The target is a DUF3179 domain-containing protein from Gammaproteobacteria, possibly a single domain of it: MFNTPFNDIRLKNKQEVLALRFAGAPKNQLAIDTQFLIENPLYTNKVGQQKLIVLTDNTGANRVYDPEEVLLIHYDQDTTLTDNKGNRWLLTEGALTAADGKQLKRLPYHRAFWFGWYATYPNTRLIK

The starting binder is a 64-residue minibinder: GLFMRIYVVKNEEEVEKVLKEYGFTLSDLRPLSDKAYYAKNKTEKSNIVVVYDEKRKRLRVYEL

Computed backbone of the complex, before any changes:
């Protein structure tokens, strides 16, 4: 019978998480259960002061962008988003791009097993 | 700051229970787009946008 210091019962050890940290907020981390993201394909949160939106497409692939002050409310799980003002945005790997050329940039993220992330960042927030 | 909360809602009654947490009822909702609605509370000066994901039985509530 083994107790390990990085074992956390909130999630199974080998469950995959999408995990976020930013250099400007080194004490703040966020892990999101990838199964939660399948059920919530348009998901918004923040880490420190960095707002973020996680988009999950119809194959289960995750992409993270900085929404800035834009309220994105619909995602077709392909390439099209709509904001609350009715503007449409095109999803590419590098950005979300509006018709007027405004871009919301891609943000970096990690994909990890929960046990590995928790072992490194035991104070991480977890969304499941 | 923008807060988004997600609720599992199985029917209209559960949607109304969620709206009541923000001080609204179904009759307060105004259409914004497909399955998206806006409500404004004049006395509290608070606004919400709600988006219903029928396939997943999820209500997203954005506090503005």
């Amino acid at each position: 019978m083994f107790n390990t210091p990085f074992n956390d019962i909130r999630l199974k050890n080998k469950q995959e998480v999408l995990a976020l940290r930013f250099a400007g907020a080194p004490k703040n981390q966020l892990a999101i259960d990838t199964q939660f993201l399948i059920e919530n394909p348009l998901y918004t949160n923040k880490v420190g002061q960095q707002k973020l939106i996680v988009l999950t497409d119809n194959t289960g692939a995750n992409r993270v962008y900085d929404p800035e002050e834009v309220l994105l409310i619909h995602y077709d799980q392909d390439t099209t988003l709509t904001d609350n003002k009715g503007n449409r945005w095109l999803l590419t790997e590098g950005a979300l791009t509006a018709a007027d050329g405004k871009q919301l940039k891609r943000l970096p993220y990690h994909r990890a097993f929960w046990f590995g992330w928790y072992a490194t960042y035991p104070n991480t927030r977890l969304i499941k | 700051g923008l807060f988004m909360r997600i609720y599992v809602v199985k029917n209209e009654e559960e949607v109304e229970k969620v709206l009541k947490e923000y001080g609204f009822t179904l009759s307060d909702l105004r259409p914004l787009s497909d399955k998206a609605y806006y409500a404004k509370n004049k006395t509290e000066k608070s606004n919400i946008v709600v988006v219903y994901d029928e396939k997943r039985k999820r209500l997203r509530v954005y506090e503005l």

The site combines the target's helical F36, I38 and E39 with a stretch from N40 to T44 and a patch formed by L71, L72, I73 and H74, with Q77 and N84 also in reach. The binder meets it mostly with side chains on its strands. All structures here are predicted, and every outcome is judged from those models rather than measured. Edited positions always belong to the binder.

What does D34->E/R58->L do to the starting design? The binder's D34 makes a backbone hydrogen bond to target H74, and R58 forms a salt bridge with target E39.

Result: The mutant is a far poorer predicted binder, with no reliable placement on the target. Leucine cannot pair with a carboxylate, which may explain the loss, though the longer loop residue could contribute.

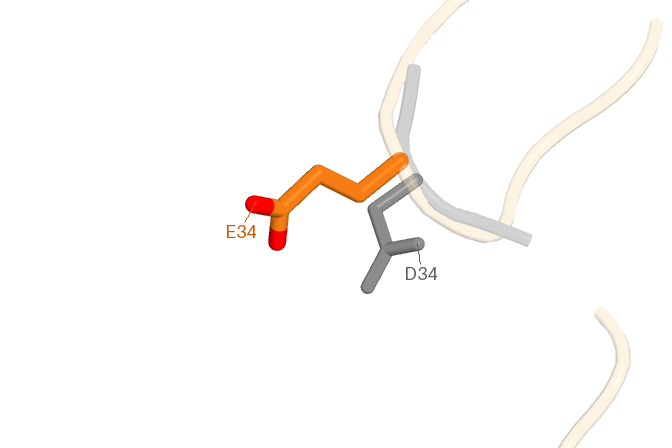
D34->E overlaid on the earlier pose, with the old side chain gray, the new one orange, and no target residue (blue in these close-ups) near enough to draw. In every panel, a dashed line is a polar contact in that particular model; the text goes by what most predictions agree on, which may be fewer bonds.

What about R56->K/R58->L? Besides the R58 salt bridge, this involves the binder's loop residue R56, which hydrogen-bonds to target Q77 and the I38 backbone while lying against E39 and P41.

Result: It scores far below the start, and its position is uncertain. Lysine keeps the charge but probably cannot reproduce arginine's spread of hydrogen bonds, and the salt bridge is removed too.

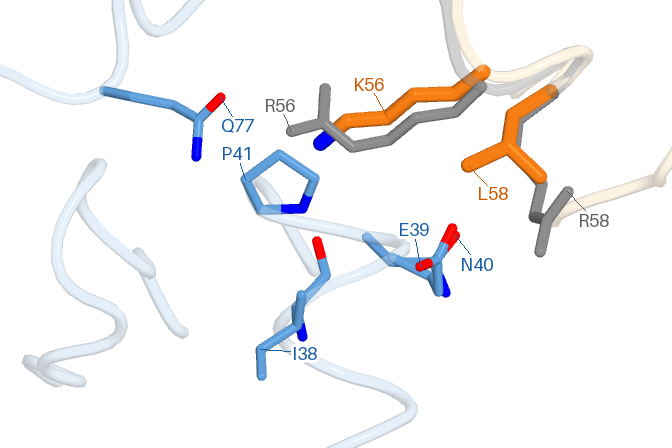
R56->K/R58->L overlaid on the earlier pose, with target I38, E39, P41 and Q77.

How does R58->Y/L64->V fare? R58 pairs with target E39, while the terminal L64 only grazes target L71.

Result: The modelled interface deteriorates sharply, leaving no trustworthy pose. Every mutant so far lacks R58, which suggests that its charge matters, although none changes it alone.

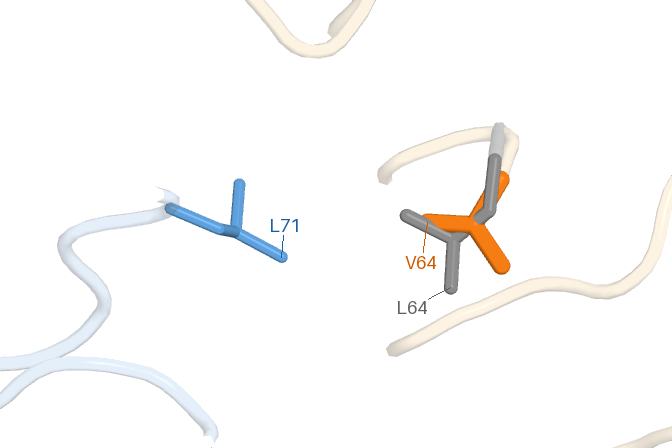
L64->V overlaid on the earlier pose, beside target L71.

What follows from V51->L/Y62->F? The binder's V51 rests on target I73. Y62 covers target L71 and I73 and hydrogen-bonds to the L72 backbone.

Result: This is a much poorer predicted binder, without a dependable pose. Phenylalanine lacks the hydroxyl, and leucine may fit badly where valine sat; the two effects cannot be separated.

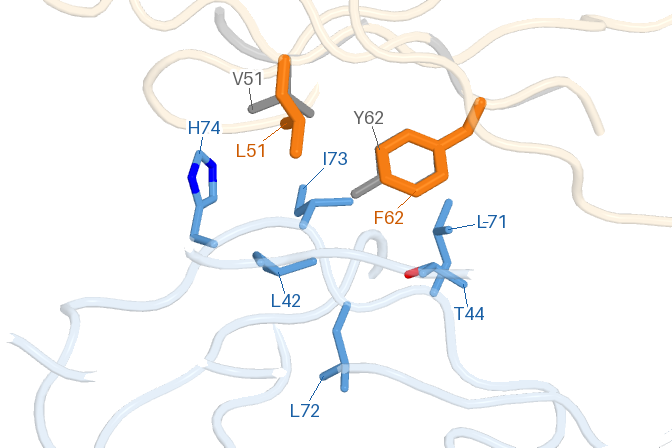
V51->L/Y62->F overlaid on the earlier pose, with target L71, L72 and I73.

And A36->Q/V51->I? The binder's A36 brushes target I73 and H74, and V51 also meets I73.

Result: The mutant falls far below the start and finds no convincing placement. Both edits add bulk near target I73, so crowding is plausible.

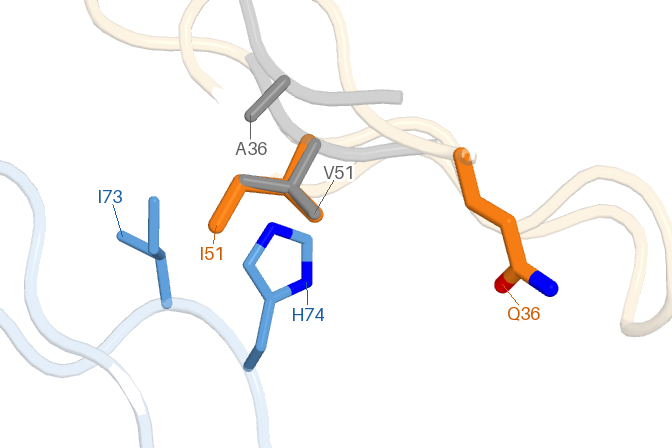
A36->Q/V51->I overlaid on the earlier pose, with target I73 and H74.

What happens with M4->I/R56->V? M4, on the binder's first strand, lies against target Y43 and T44, and R56 links to target I38 and Q77.

Result: The modelled interface deteriorates badly, with no settled pose. Valine's side chain cannot hydrogen-bond, and branched isoleucine may lack methionine's reach.

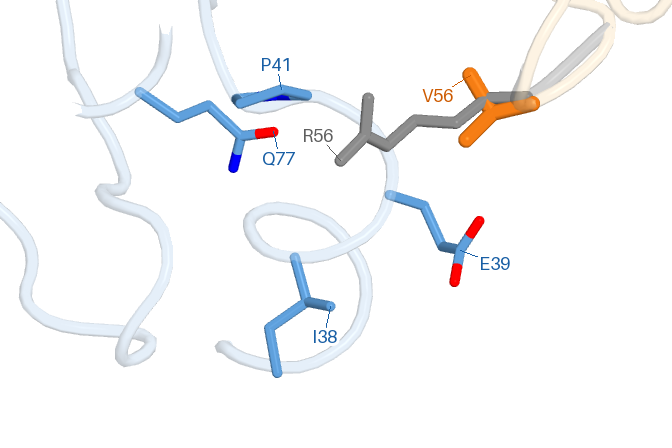
R56->V overlaid on the earlier pose, with target I38, E39, P41 and Q77.

Where does L2->K/I6->M lead? The binder's L2 touches target L71, and I6 sits against target N40 and Y43.

Result: It scores far below the start, and the complex is unreliable. A charge beside target L71 may be unwelcome, as may a more flexible side chain at position 6.

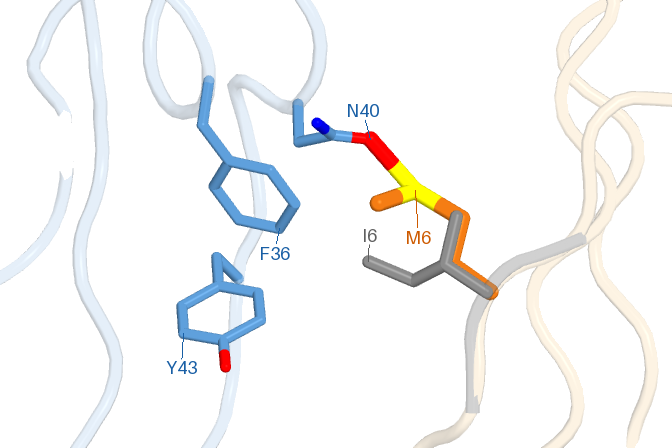
I6->M with target F36, N40 and Y43.

What is the effect of S33->A/Y62->W? S33 hydrogen-bonds to target H74, and Y62 spans target L71 and I73 while bonding to the L72 backbone.

Result: Predicted binding is about unchanged, so the start remains the running best. W62 still covers target L71 and I73 but drops the backbone bond, and A33 skims target T82 and G86. The binder's D34 gains a hydrogen bond to target T82, while V49 leaves L71. Gains and losses seem to cancel.

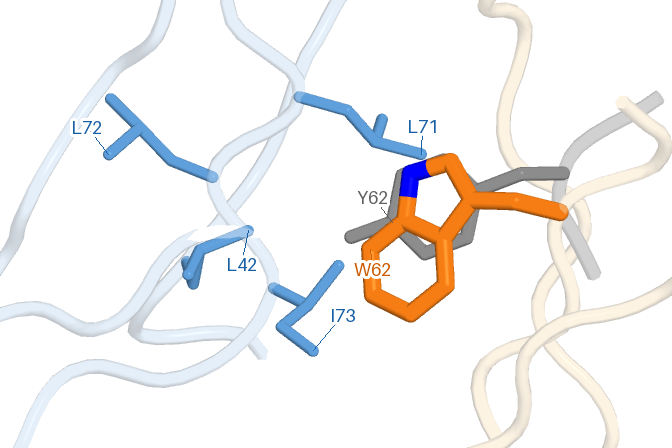
Y62->W with target L42, L71, L72 and I73.

How about M4->G/L32->E? M4 contacts target Y43 and T44, and L32 leans on target N84.

Result: The mutant is a far poorer predicted binder that cannot be placed with confidence. Glycine removes the packing and may weaken the strand, while glutamate puts charge where a nonpolar side chain was.

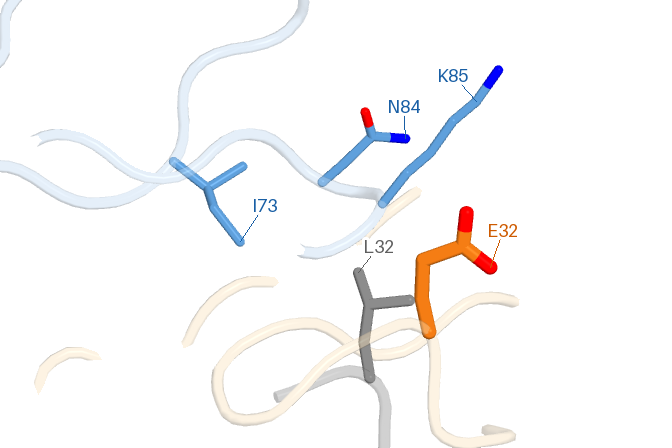
L32->E with target I73, N84 and K85.

What does M4->T/R56->H bring? M4 is the partner of target Y43 and T44, and R56 that of target I38, E39, P41 and Q77.

Result: The modelled interface deteriorates severely, and the pose is unresolved. Both replacements are shorter and may not reach their partners.

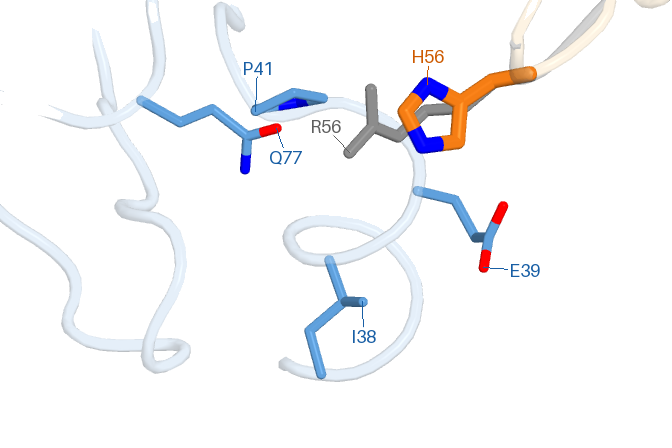
R56->H overlaid on the earlier pose, with target I38, E39, P41 and Q77.

What comes of R60->Y/Y62->W? On the binder's last strand, R60 lies against target L42 and hydrogen-bonds to the I73 backbone, while Y62 covers target L71 and I73 and bonds to L72.

Result: This is a better predicted binder and becomes the running best. Y60 both touches and hydrogen-bonds to target N40, and W62 keeps the nonpolar contacts with target L71 and I73. The binder's S33 and D34 lose their hydrogen bonds to target H74. Since W62 appeared earlier in a neutral pair, Y60 may be the larger contributor, though neither is tested alone.

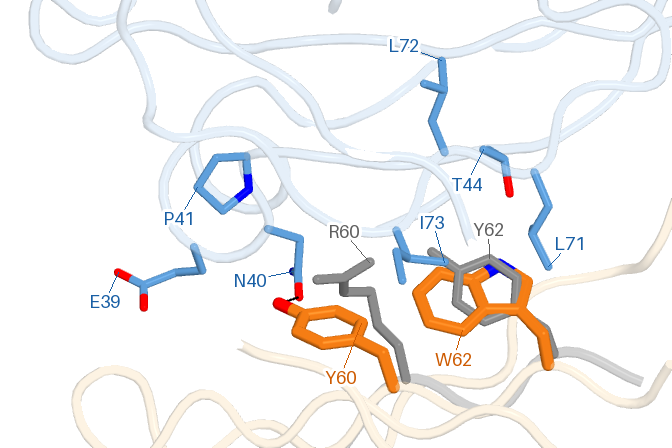
R60->Y/Y62->W with target N40, T44, L71 and I73.

What if that design receives Y60->T/W62->E? Y60 engages target N40, and W62 lies over target L71 and I73.

Result: It scores far below the running best, with no credible pose. Both rings are gone, and a carboxylate probably suits the leucine and isoleucine patch poorly.

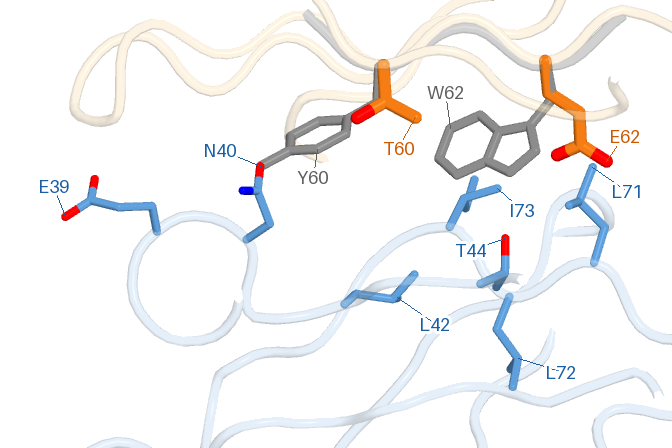
Y60->T/W62->E overlaid on the earlier pose, with target N40, L71 and I73.

How does N41->P/Y60->R compare? The binder's N41 has no lasting contact with the target, and Y60 bonds to target N40.

Result: The mutant is a poorer predicted binder. R60 returns to the target's I73 backbone, P41 stays clear of the interface, and the binder's I6 loses target F36. This fits a preference for tyrosine at 60, but proline could also disturb its strand.

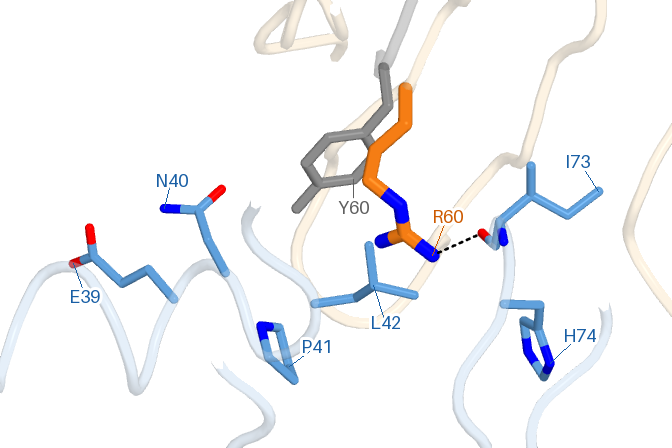
Y60->R with target N40, L42 and I73.

What do we expect of L2->F/V49->W? In the running best, L2 no longer holds a steady contact, and V49 rests on target I73.

Result: The modelled interface improves, and both edits are carried forward. F2 reaches target T44, K51 and L71, while W49 meets target L71 and N84. The binder's L32 shifts from target N84 to I73 and H74, and S33 regains its hydrogen bond to H74. The larger rings probably fill space around target L71.

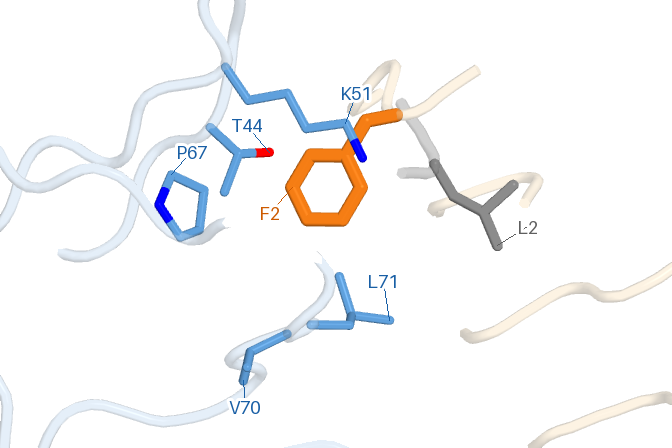
L2->F with target T44, K51, P67 and L71.

What does S33->A/K40->Q change? S33 now touches and hydrogen-bonds to target H74, while the binder's K40 has no regular partner on the target.

Result: The mutant scores above the running best and replaces it. A33 still touches target H74, and Q40 makes no lasting contact. The serine hydrogen bond appears dispensable, but the contacts do not explain the gain.

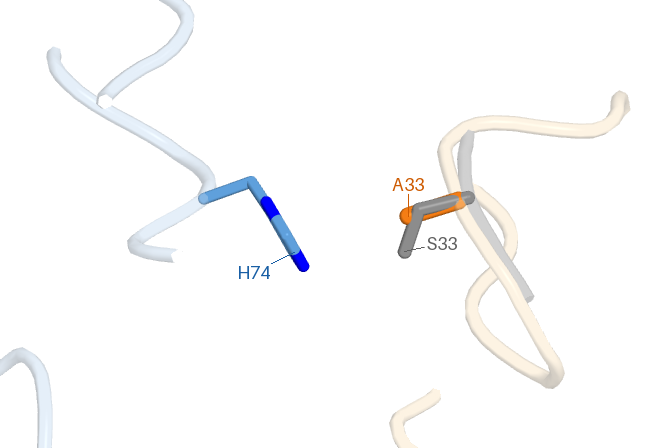
S33->A with target H74.

What about R5->M/Y38->T? Neither of these binder strand residues contacts the target consistently.

Result: Predicted binding stays about level, and the running best stands. M5 remains out of contact and T38 only grazes target I73, consistent with peripheral positions.

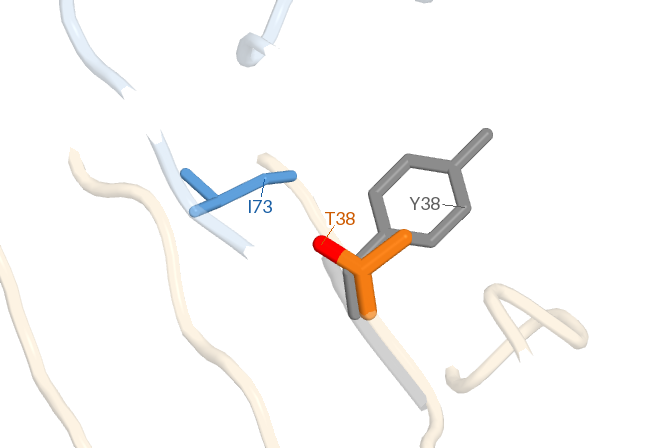
Y38->T with target I73.

And Y38->T/N47->H? The binder's N47, like Y38, has no steady target partner.

Result: The modelled interface deteriorates greatly. Neither new residue holds a contact, yet the binder's F2 and M4 both lose target T44, and L32 moves from target I73 toward N84 and G86. T38 was tolerated alongside M5, so H47 or this particular pairing may act indirectly.

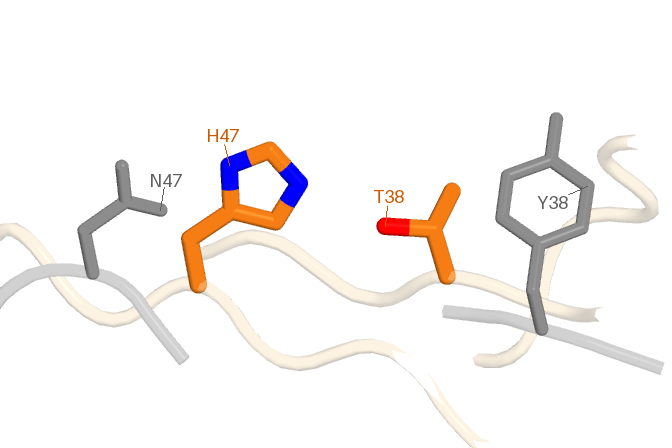
Y38->T/N47->H with the old binder overlaid on the new pose, and no target residue near enough to draw.

The best design overall carries L2->F/S33->A/K40->Q/V49->W/R60->Y/Y62->W. It is a far better predicted binder than the start, with a confidently modelled interface: GFFMRIYVVKNEEEVEKVLKEYGFTLSDLRPLADKAYYAQNKTEKSNIWVVYDEKRKRLYVWEL

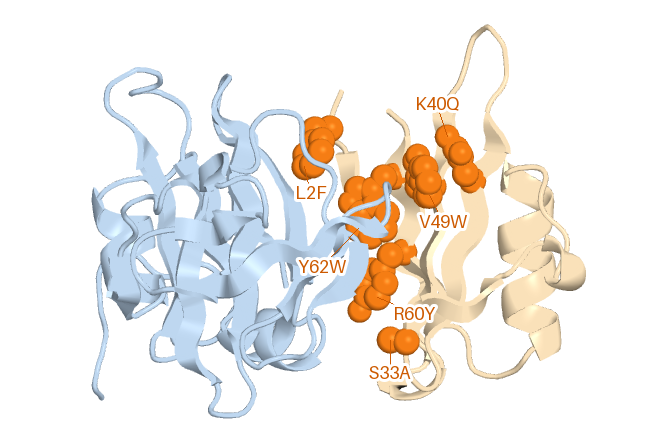
The final complex, with the target pale blue, the binder pale orange and the changed side chains as orange spheres.

The predictions favor aromatic side chains around target L71, supplied by the binder's F2, W49 and W62; in the final model W62 also hydrogen-bonds to target T44. Target I73 and H74 take smaller nonpolar partners in L32, A33 and V51, while M4 and I6 cover target F36, Y43 and T44. On the polar side, the models favor Y60 for its hydrogen bond to target N40, R58 for its salt bridge with target E39, and R56 for its bonds to target I38 and Q77.

Because the edits came in pairs, the cautions are inferences. The predictions argue against replacing R56, R58 or M4, enlarging V51, putting charge at binder positions 2, 32 or 62, and assuming that a residue without target contacts is free to change.